Student: How does an antibody grip a helical surface that mixes aromatic rings with charged side chains? My target is a winged helix-turn-helix domain-containing protein from Planctomycetota, and the binder is an Fv.

Target: MATATLENELDTIGYTAGMIWHFLGDNGPTTMTQLVKAIDAPRDKVMQGVGWLAREGKICYEEGSRSKTIRLV

Starting design: VH: QVQLQQSGPELVRPGASVKMSCKASGYDITRGRMHWVKQRPGQALEWIGMIRPDDGHTTLNQKFRGKATLNVDKSSNTAYMQLSSLTSEDSAVYYCARFLGYAAYWGQGTTLTVSS VL: DIQMTQSPASLSASVGETVTITCRASENIYLFLTWYQQKQGKSPQLLVYNANKLAEGVPSRFSGSGSGTQFSLKINSLQPEDFGGYFCQHNFLDSYTFGGGTKLEVK

Predicted structure:
Amino acid sequence: MATATLENELDTIGYTAGMIWHFLGDNGPTTMTQLVKAIDAPRDKVMQGVGWLAREGKICYEEGSRSKTIRLV
Amino acid sequence: QVQLQQSGPELVRPGASVKMSCKASGYDITRGRMHWVKQRPGQALEWIGMIRPDDGHTTLNQKFRGKATLNVDKSSNTAYMQLSSLTSEDSAVYYCARFLGYAAYWGQGTTLTVSS
Amino acid sequence: DIQMTQSPASLSASVGETVTITCRASENIYLFLTWYQQKQGKSPQLLVYNANKLAEGVPSRFSGSGSGTQFSLKINSLQPEDFGGYFCQHNFLDSYTFGGGTKLEVK
Repeated sequence: MATATLENELDTIGYTAGMIWHFLGDNGPTTMTQLVKAIDAPRDKVMQGVGWLAREGKICYEEGSRSKTIRLV
Repeated sequence: QVQLQQSGPELVRPGASVKMSCKASGYDITRGRMHWVKQRPGQALEWIGMIRPDDGHTTLNQKFRGKATLNVDKSSNTAYMQLSSLTSEDSAVYYCARFLGYAAYWGQGTTLTVSS
Repeated sequence: DIQMTQSPASLSASVGETVTITCRASENIYLFLTWYQQKQGKSPQLLVYNANKLAEGVPSRFSGSGSGTQFSLKINSLQPEDFGGYFCQHNFLDSYTFGGGTKLEVK
């Protein structure tokens, strides 16, 4: 794991986004709580990865009865 | 065991269309995505696209837009690809595949020959 | 689109030699690089996923390395069954582009 500055931080976010993308593709709509448990990364990195995917237009949110799920567009 | 069984060889004339199938066994095709790949004799593998079977969403390589159409029949656990306006450049082996990262499952390939 | 440049296109080697095949991505794909082996007339088979993780059943003489835009597949002590085709594939997000392939032939 790299400890350098901004370049390594961007790589971590991008890698985490990729892991989330594949997980959603394999498992379908998933809550944030489920993603945090499933993805091998800290919660803040999972949230950053979701943000990255959102900015890229790769995900959307679906309103469930009591919770939102995230799915691939 | 996961298996992808593809339809048999096709011999068709230029300008026609062809529809080939990929039957999944050992898993529910609605779990994940099905990919299609082209390989001309002696050439590299070329990704055609993928379909998400539960809602039918497709993503195609731009080169195959207008050429390939992907579909799924959930009841028969079978994915389909149709190729249109065939030319000799479409003569190739076509694979269906399931990519899971840690594992990959490929069909045996369907040989398409486009001949006048 | 992310382009994958694989080299060499063709490689001759003897049993027992060590060989290295490389792939370069036109953009950062992090660790999302997969290596396949393809025997003549057969479907591809997974060797390495996530750049450096061996797939189940793959001998330890195979190893993958690299990240970002530069990746390598190394085969130590070639065996007769290792001759054939090798392909890299990126799988960062919704594109699954392949490299041009390497034909590994017995010298």

Tutor: It has to cover the rings while leaving the charges with water or a partner. At the start, VL loops lie over target Tyr15, Trp21, His22 and Trp52, while VH Arg33 pairs with target Asp26 and VL Asp94 with target Lys58. Numbering is sequential along each chain, not by an antibody scheme. Every structure and mutation effect here is computed rather than measured.

Student: What's the binding outcome of VL Tyr30→Phe + VL Asp94→Leu?

Tutor: A large predicted reduction, so the starting design remains the current lead. VL Phe30 keeps the tyrosine's contacts with target Asp11, Gly14 and Tyr15 and adds Trp52. VL Leu94 touches target Lys58 but loses the salt bridge and the contact with Trp21. The VH Arg33 salt bridge also goes, and VL Phe92 and VL Leu93 leave target Trp52. Lost charge pairing is a plausible cause, though neither mutation is isolated.

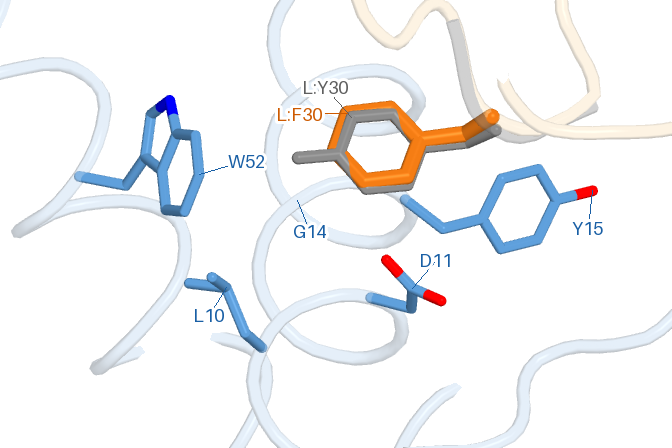
VL Tyr30→Phe, with the old side chain gray, the new one orange, and target Leu10, Asp11, Gly14, Tyr15 and Trp52 blue. Throughout, dashed lines are the polar contacts of just the one model drawn; the description keeps to bonds found in a majority of the models.

Student: Does VL Tyr96→Trp weaken or strengthen binding?

Tutor: It strengthens predicted binding and joins the current lead. Both side chains, in CDR-L3, rest against target Trp21 and His22. The larger indole may cover those rings more fully, but the partners are unchanged, so the contacts alone don't explain the gain.

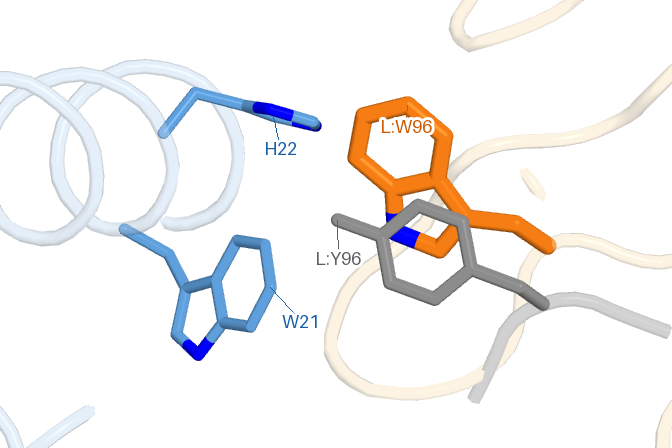
VL Tyr96→Trp beside target Trp21 and His22.

Student: Is VH Arg52→Asp + VL Asp94→Tyr bad news for binding?

Tutor: Yes, the prediction is very bad news. In the current lead, VH Arg52 only grazes target Leu72 and Val73, while VL Asp94 pairs with target Lys58. The variant cannot be placed reliably, so its contacts are unknown, but tyrosine lacks the charge for that salt bridge.

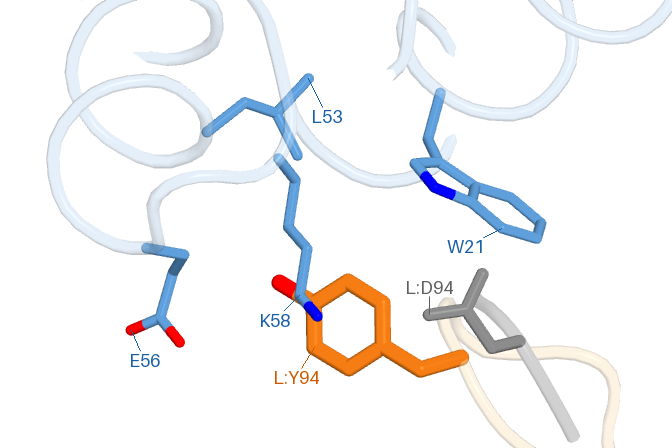
VL Asp94→Tyr with target Trp21, Leu53, Glu56 and Lys58.

Student: Is VL Leu31→Phe + VL Asp94→Val an improvement or a regression over the current lead?

Tutor: A large predicted regression, with no trustworthy bound structure. VL Leu31 normally lies against target Tyr15, where a ring might crowd. Valine again removes the acid facing target Lys58, which makes that loss a recurring suspect.

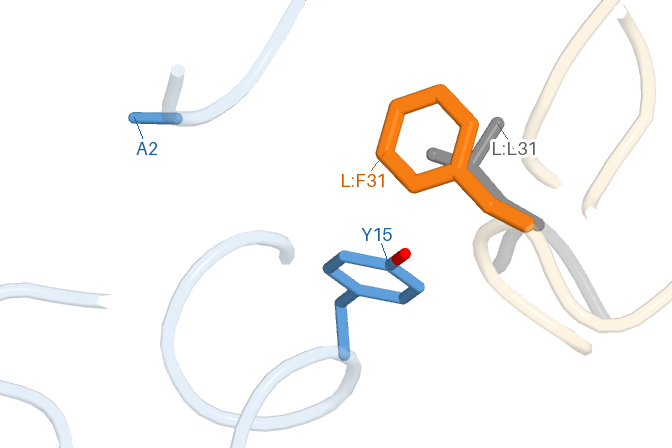
VL Leu31→Phe, laid onto the earlier design's pose, near target Ala2 and Tyr15.

Student: After VH Arg33→Gln + VL Tyr30→Lys, does the binder attach better?

Tutor: No, it is predicted to attach far less well, and its placement is uncertain. VH Arg33 lies along target Trp21 and Gly25 and pairs with Asp26, whose charge glutamine cannot balance. In the current lead, VL Tyr30 covers target Asp11, Gly14, Tyr15 and Trp52, a patch that a flexible lysine may fill poorly.

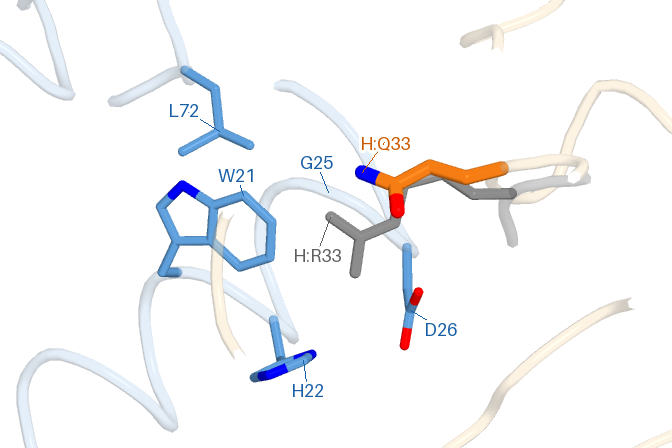
VH Arg33→Gln, overlaid on the earlier design's pose, with target Trp21, Gly25 and Asp26.

Student: Does VH Arg33→Ser + VL Phe92→Gly bind more tightly than the current lead?

Tutor: No, computed binding is far weaker, and no dependable complex emerges. Serine gives up the charge facing target Asp26, and glycine removes the ring lying on target Gly18. A glycine in a helix leaves room for a partner's side chain, so this pair may empty a hollow as well as break a salt bridge.

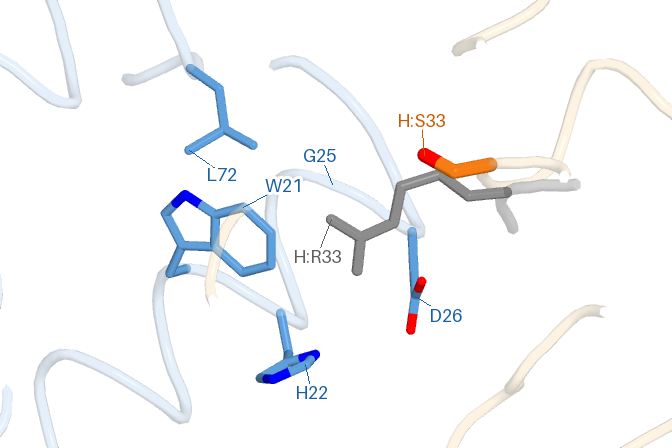
VH Arg33→Ser, placed on the earlier design's pose, with target Trp21, Gly25 and Asp26.

Student: What's the binding outcome of VH Arg31→Val + VL Tyr30→Trp?

Tutor: A large predicted reduction. VH Arg31 brushes target Asp26 and Asn27, and valine brushes only Asp26. VL Trp30 stays on target Asp11, Gly14 and Tyr15 and hydrogen-bonds to the Asp11 backbone, but leaves Trp52. VL Asn28 loses its hydrogen bond to target Asp11, while VL Leu93 gains contact with target Lys58. The bulkier ring may disturb CDR-L1, or the lost positive charge may matter.

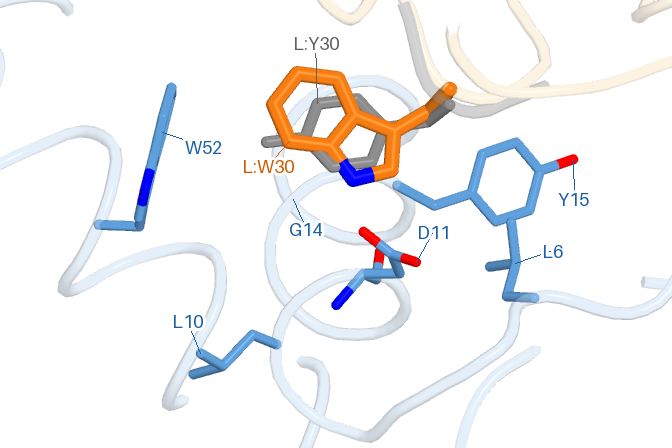
VL Tyr30→Trp among target Asp11, Gly14, Tyr15 and Trp52.

Student: Does VL Tyr30→Thr weaken or strengthen binding?

Tutor: It greatly weakens modelled binding. Threonine holds on to target Tyr15 but loses Asp11, Gly14 and Trp52. The binder shifts, taking VH Arg33 off target Trp21 and VL Phe92 off target Gly18. This mutation stands alone, so it suggests that the tyrosine helps seat the whole interface.

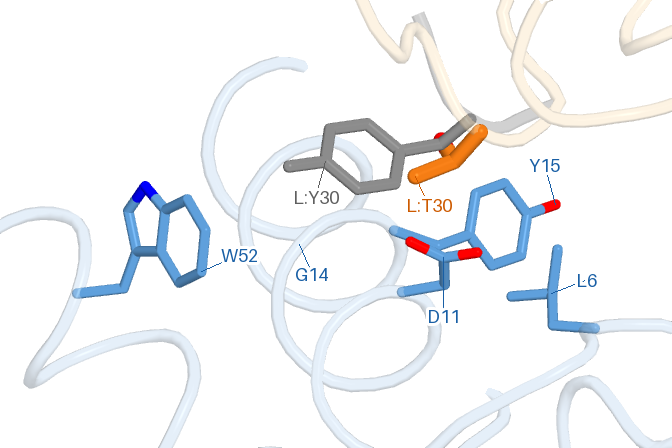
VL Tyr30→Thr with target Leu6, Asp11, Gly14, Tyr15 and Trp52.

Student: Is VL Tyr30→Asp + VL Leu31→His bad news for binding?

Tutor: Yes, predicted binding falls steeply, leaving no reliable arrangement to inspect. Both original side chains lean on target Tyr15. More polar replacements probably cover it poorly, and the new aspartate could repel target Asp11.

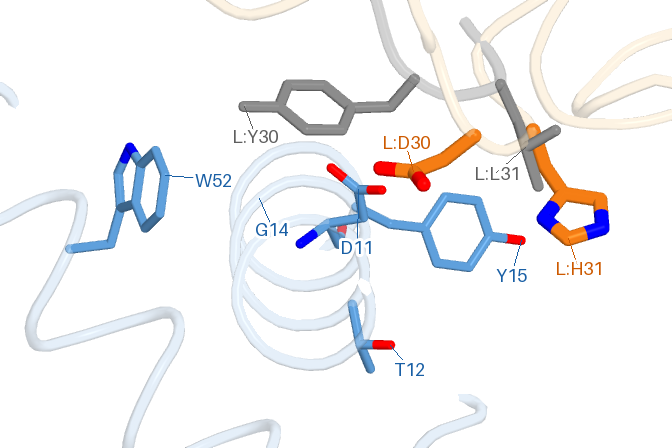
VL Tyr30→Asp + VL Leu31→His near target Asp11, Thr12, Gly14, Tyr15 and Trp52.

Student: Is VL Phe32→Thr + VL Leu93→Tyr an improvement or a regression?

Tutor: A severe regression in the prediction, with the new contacts unresolved. VL Phe32 spans target Tyr15, Gly18, Met19 and His22, successive helical turns that threonine is probably too small to cover. VL Leu93 meets target Trp21, where tyrosine may be too bulky. Either could be responsible.

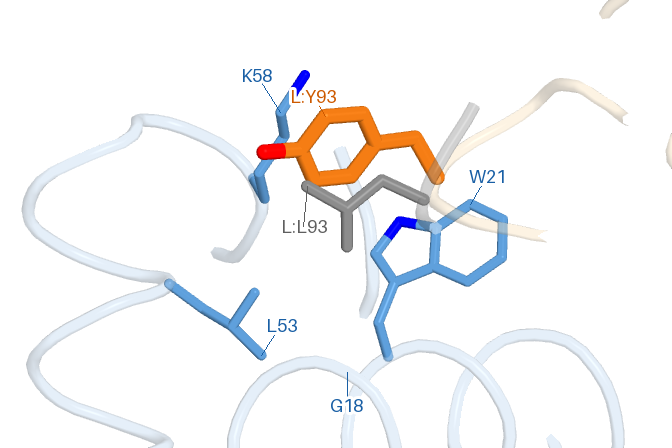
VL Leu93→Tyr, laid onto the earlier design's pose, with target Gly18, Trp21, Leu53 and Lys58.

Student: After VH Arg33→Ala + VH Leu100→His, does the binder attach better?

Tutor: No, it is expected to attach less well. Alanine keeps none of the arginine's contacts with target Trp21, Gly25 and Asp26, and histidine only skims Asp26, where leucine sat closely. VH Met50 also leaves target Trp21, and VL Trp96 leaves target His22. A looser hold on the acid may unsettle the neighboring packing.

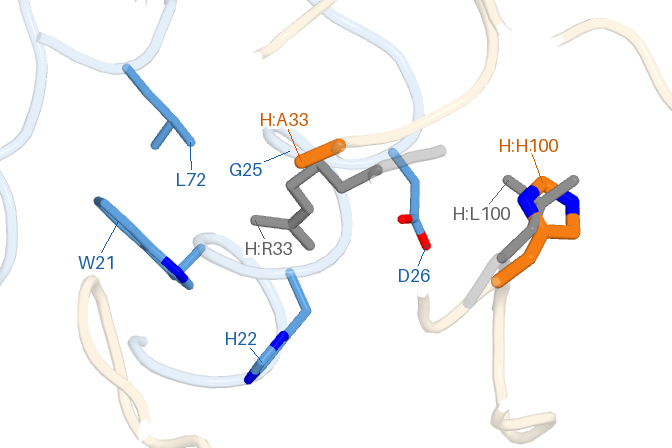
VH Arg33→Ala + VH Leu100→His with target Trp21, His22, Gly25 and Asp26.

Student: Does VH Leu100→Ser + VL Leu93→Trp bind more tightly than the current lead?

Tutor: No, predicted binding is weaker. Serine retains little of the leucine's contact with target Asp26. VL Trp93 keeps target Trp21 and reaches Leu53 and Lys58, but VL Asp94 loses its salt bridge and VL Phe92 leaves target Gly18. The big ring may gain contacts at its neighbors' expense, though the serine could contribute too.

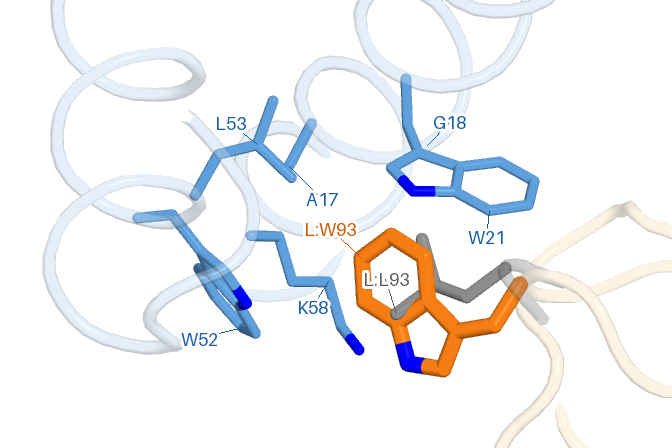
VL Leu93→Trp among target Gly18, Trp21, Trp52, Leu53 and Lys58.

Student: What's the binding outcome of VL Asn91→Gln?

Tutor: A large computed reduction. VL Asn91 nestles against target His22 and hydrogen-bonds to it through its own backbone. Glutamine keeps the amide and adds just a methylene, which suggests a tight space or a loop shape that depends on asparagine. The variant's structure is too uncertain to say which.

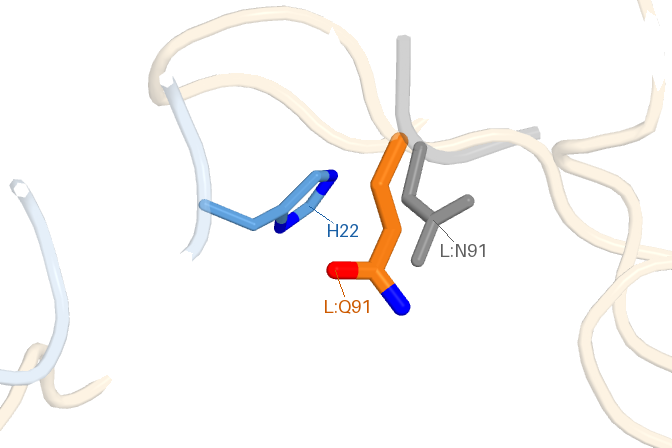
VL Asn91→Gln, overlaid on the earlier design's pose, beside target His22.

Student: Does VH Tyr102→Leu + VL Asn52→Leu weaken or strengthen binding?

Tutor: It strengthens predicted binding, and both mutations enter the current lead. Neither original residue touches the target consistently. Now VH Leu102, in CDR-H3, settles against target His22, VL Leu52 grazes target Thr5, and VL Asn50 gains a hydrogen bond to target Tyr15. Leucine may fit beside the histidine better than tyrosine does, but this trial cannot divide the credit.

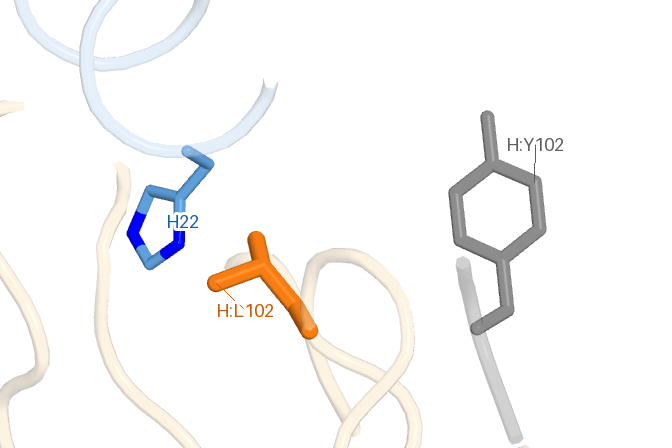
VH Tyr102→Leu beside target His22, with the old binder laid onto the new pose.

Student: Is VH Gly101→Asn + VL Leu93→Asp bad news for binding?

Tutor: Yes, it's bad news in the prediction. VH Asn101 preserves the glycine's backbone hydrogen bond to target Asp26 and adds contact with His22. VL Leu93 rests on target Trp21 and Lys58, whereas aspartate hardly reaches Trp21. The binder moves, VH Arg33 loses a hydrogen bond to target His22, VH Leu102 leaves that ring, and VH Met50 leaves target Trp21. A short, charged side chain plausibly makes a poor neighbor for the indole.

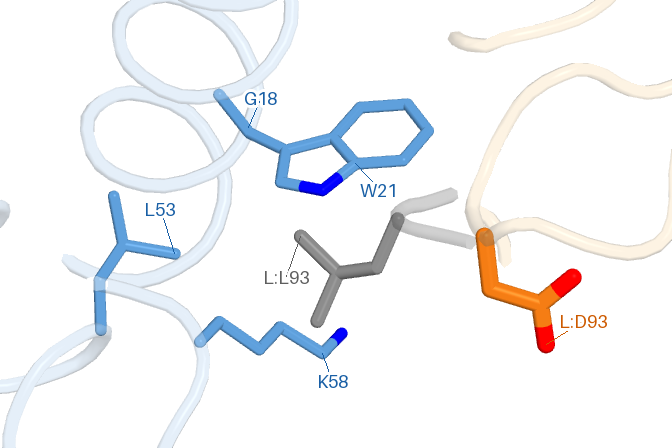
VL Leu93→Asp with target Gly18, Trp21, Leu53 and Lys58.

Student: Is VH Leu100→Gly + VL Phe92→Asn an improvement or a regression?

Tutor: A large predicted regression, without a credible binding position. VH Leu100 only brushes target Asp26 in the current lead, while VL Phe92 covers target Gly18. Losing that ring is again a suspect, although glycine could also loosen CDR-H3.

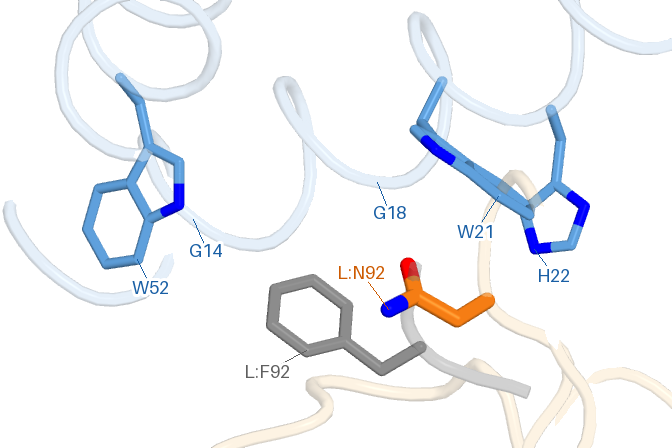
VL Phe92→Asn, placed on the earlier design's pose, near target Gly14, Gly18, Trp21 and Trp52.

Student: After VH Asp54→Arg + VH Gly101→Asn, does the binder attach better?

Tutor: Yes, it is predicted to attach better, and both mutations are carried forward. VH Asp54 has no stable partner, whereas arginine reaches from CDR-H2 to lie on target Asn27 and hydrogen-bond to its backbone. VH Asn101 keeps the backbone bond to target Asp26. That asparagine also appears in a weaker variant, so its companion matters, but its own effect is unknown.

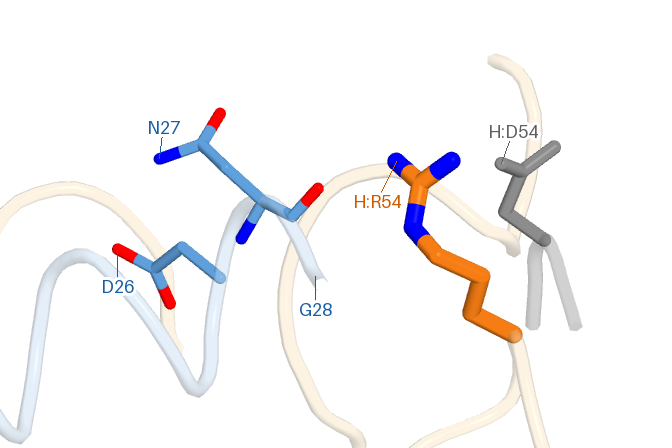
VH Asp54→Arg with target Asp26, Asn27 and Gly28.

Student: Does VH His57→Tyr + VH Leu100→Gly bind more tightly than the current lead?

Tutor: No, modelled binding is weaker. Tyrosine loses the histidine's faint touch on target Val73, and glycine scarcely meets target Asp26, which leucine covers. VH Arg33 gains a hydrogen bond to the target His22 backbone, but VL Asn91 no longer packs against that residue, and VL Phe92 leaves target Gly18 and Trp52. Changes in VH appear to alter how VL sits.

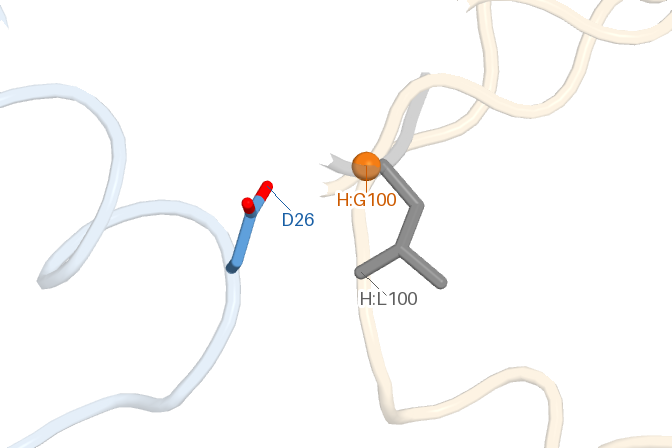
VH Leu100→Gly beside target Asp26.

Student: Which design comes out best overall?

Tutor: The one carrying VL Tyr96→Trp + VH Tyr102→Leu + VL Asn52→Leu + VH Asp54→Arg + VH Gly101→Asn. Its predicted binding is far better than the start's, and its interface is modelled with confidence.

Final design: VH: QVQLQQSGPELVRPGASVKMSCKASGYDITRGRMHWVKQRPGQALEWIGMIRPRDGHTTLNQKFRGKATLNVDKSSNTAYMQLSSLTSEDSAVYYCARFLNLAAYWGQGTTLTVSS VL: DIQMTQSPASLSASVGETVTITCRASENIYLFLTWYQQKQGKSPQLLVYNALKLAEGVPSRFSGSGSGTQFSLKINSLQPEDFGGYFCQHNFLDSWTFGGGTKLEVK

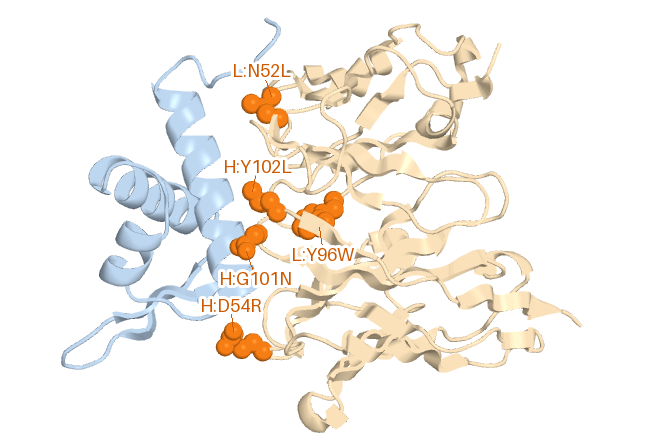
The final complex, with the target pale blue, the binder pale orange, and side chains that differ from the start as orange spheres.

Student: So what does this target want from a binder?

Tutor: The predictions favor closely fitted rings along the target helix from Asp11 to His22. The clearest evidence comes from single mutations: tyrosine over threonine at VL 30, tryptophan over tyrosine at VL 96, and, beside those rings, compact asparagine over glutamine at VL 91. Paired mutations suggest keeping VL Phe32 and VL Phe92 over target Gly18, with medium-sized hydrophobic leucines at VL 31 and VL 93.

Around that core, they favor complementary charges, with VH Arg33 facing target Asp26 and VL Asp94 facing target Lys58, along with VH Leu100 beside the target's acid. They also favor VH Leu102 against target Met19 and His22 and a long hydrogen-bond donor, VH Arg54, at target Asn27, though each arrives with another mutation.

They disfavor variants that strip away those rings, neutralize the salt bridges or put acids against the target's aromatics. Extra bulk at VL 30 or VL 93 also calls for caution, because the new contacts there come with losses next door.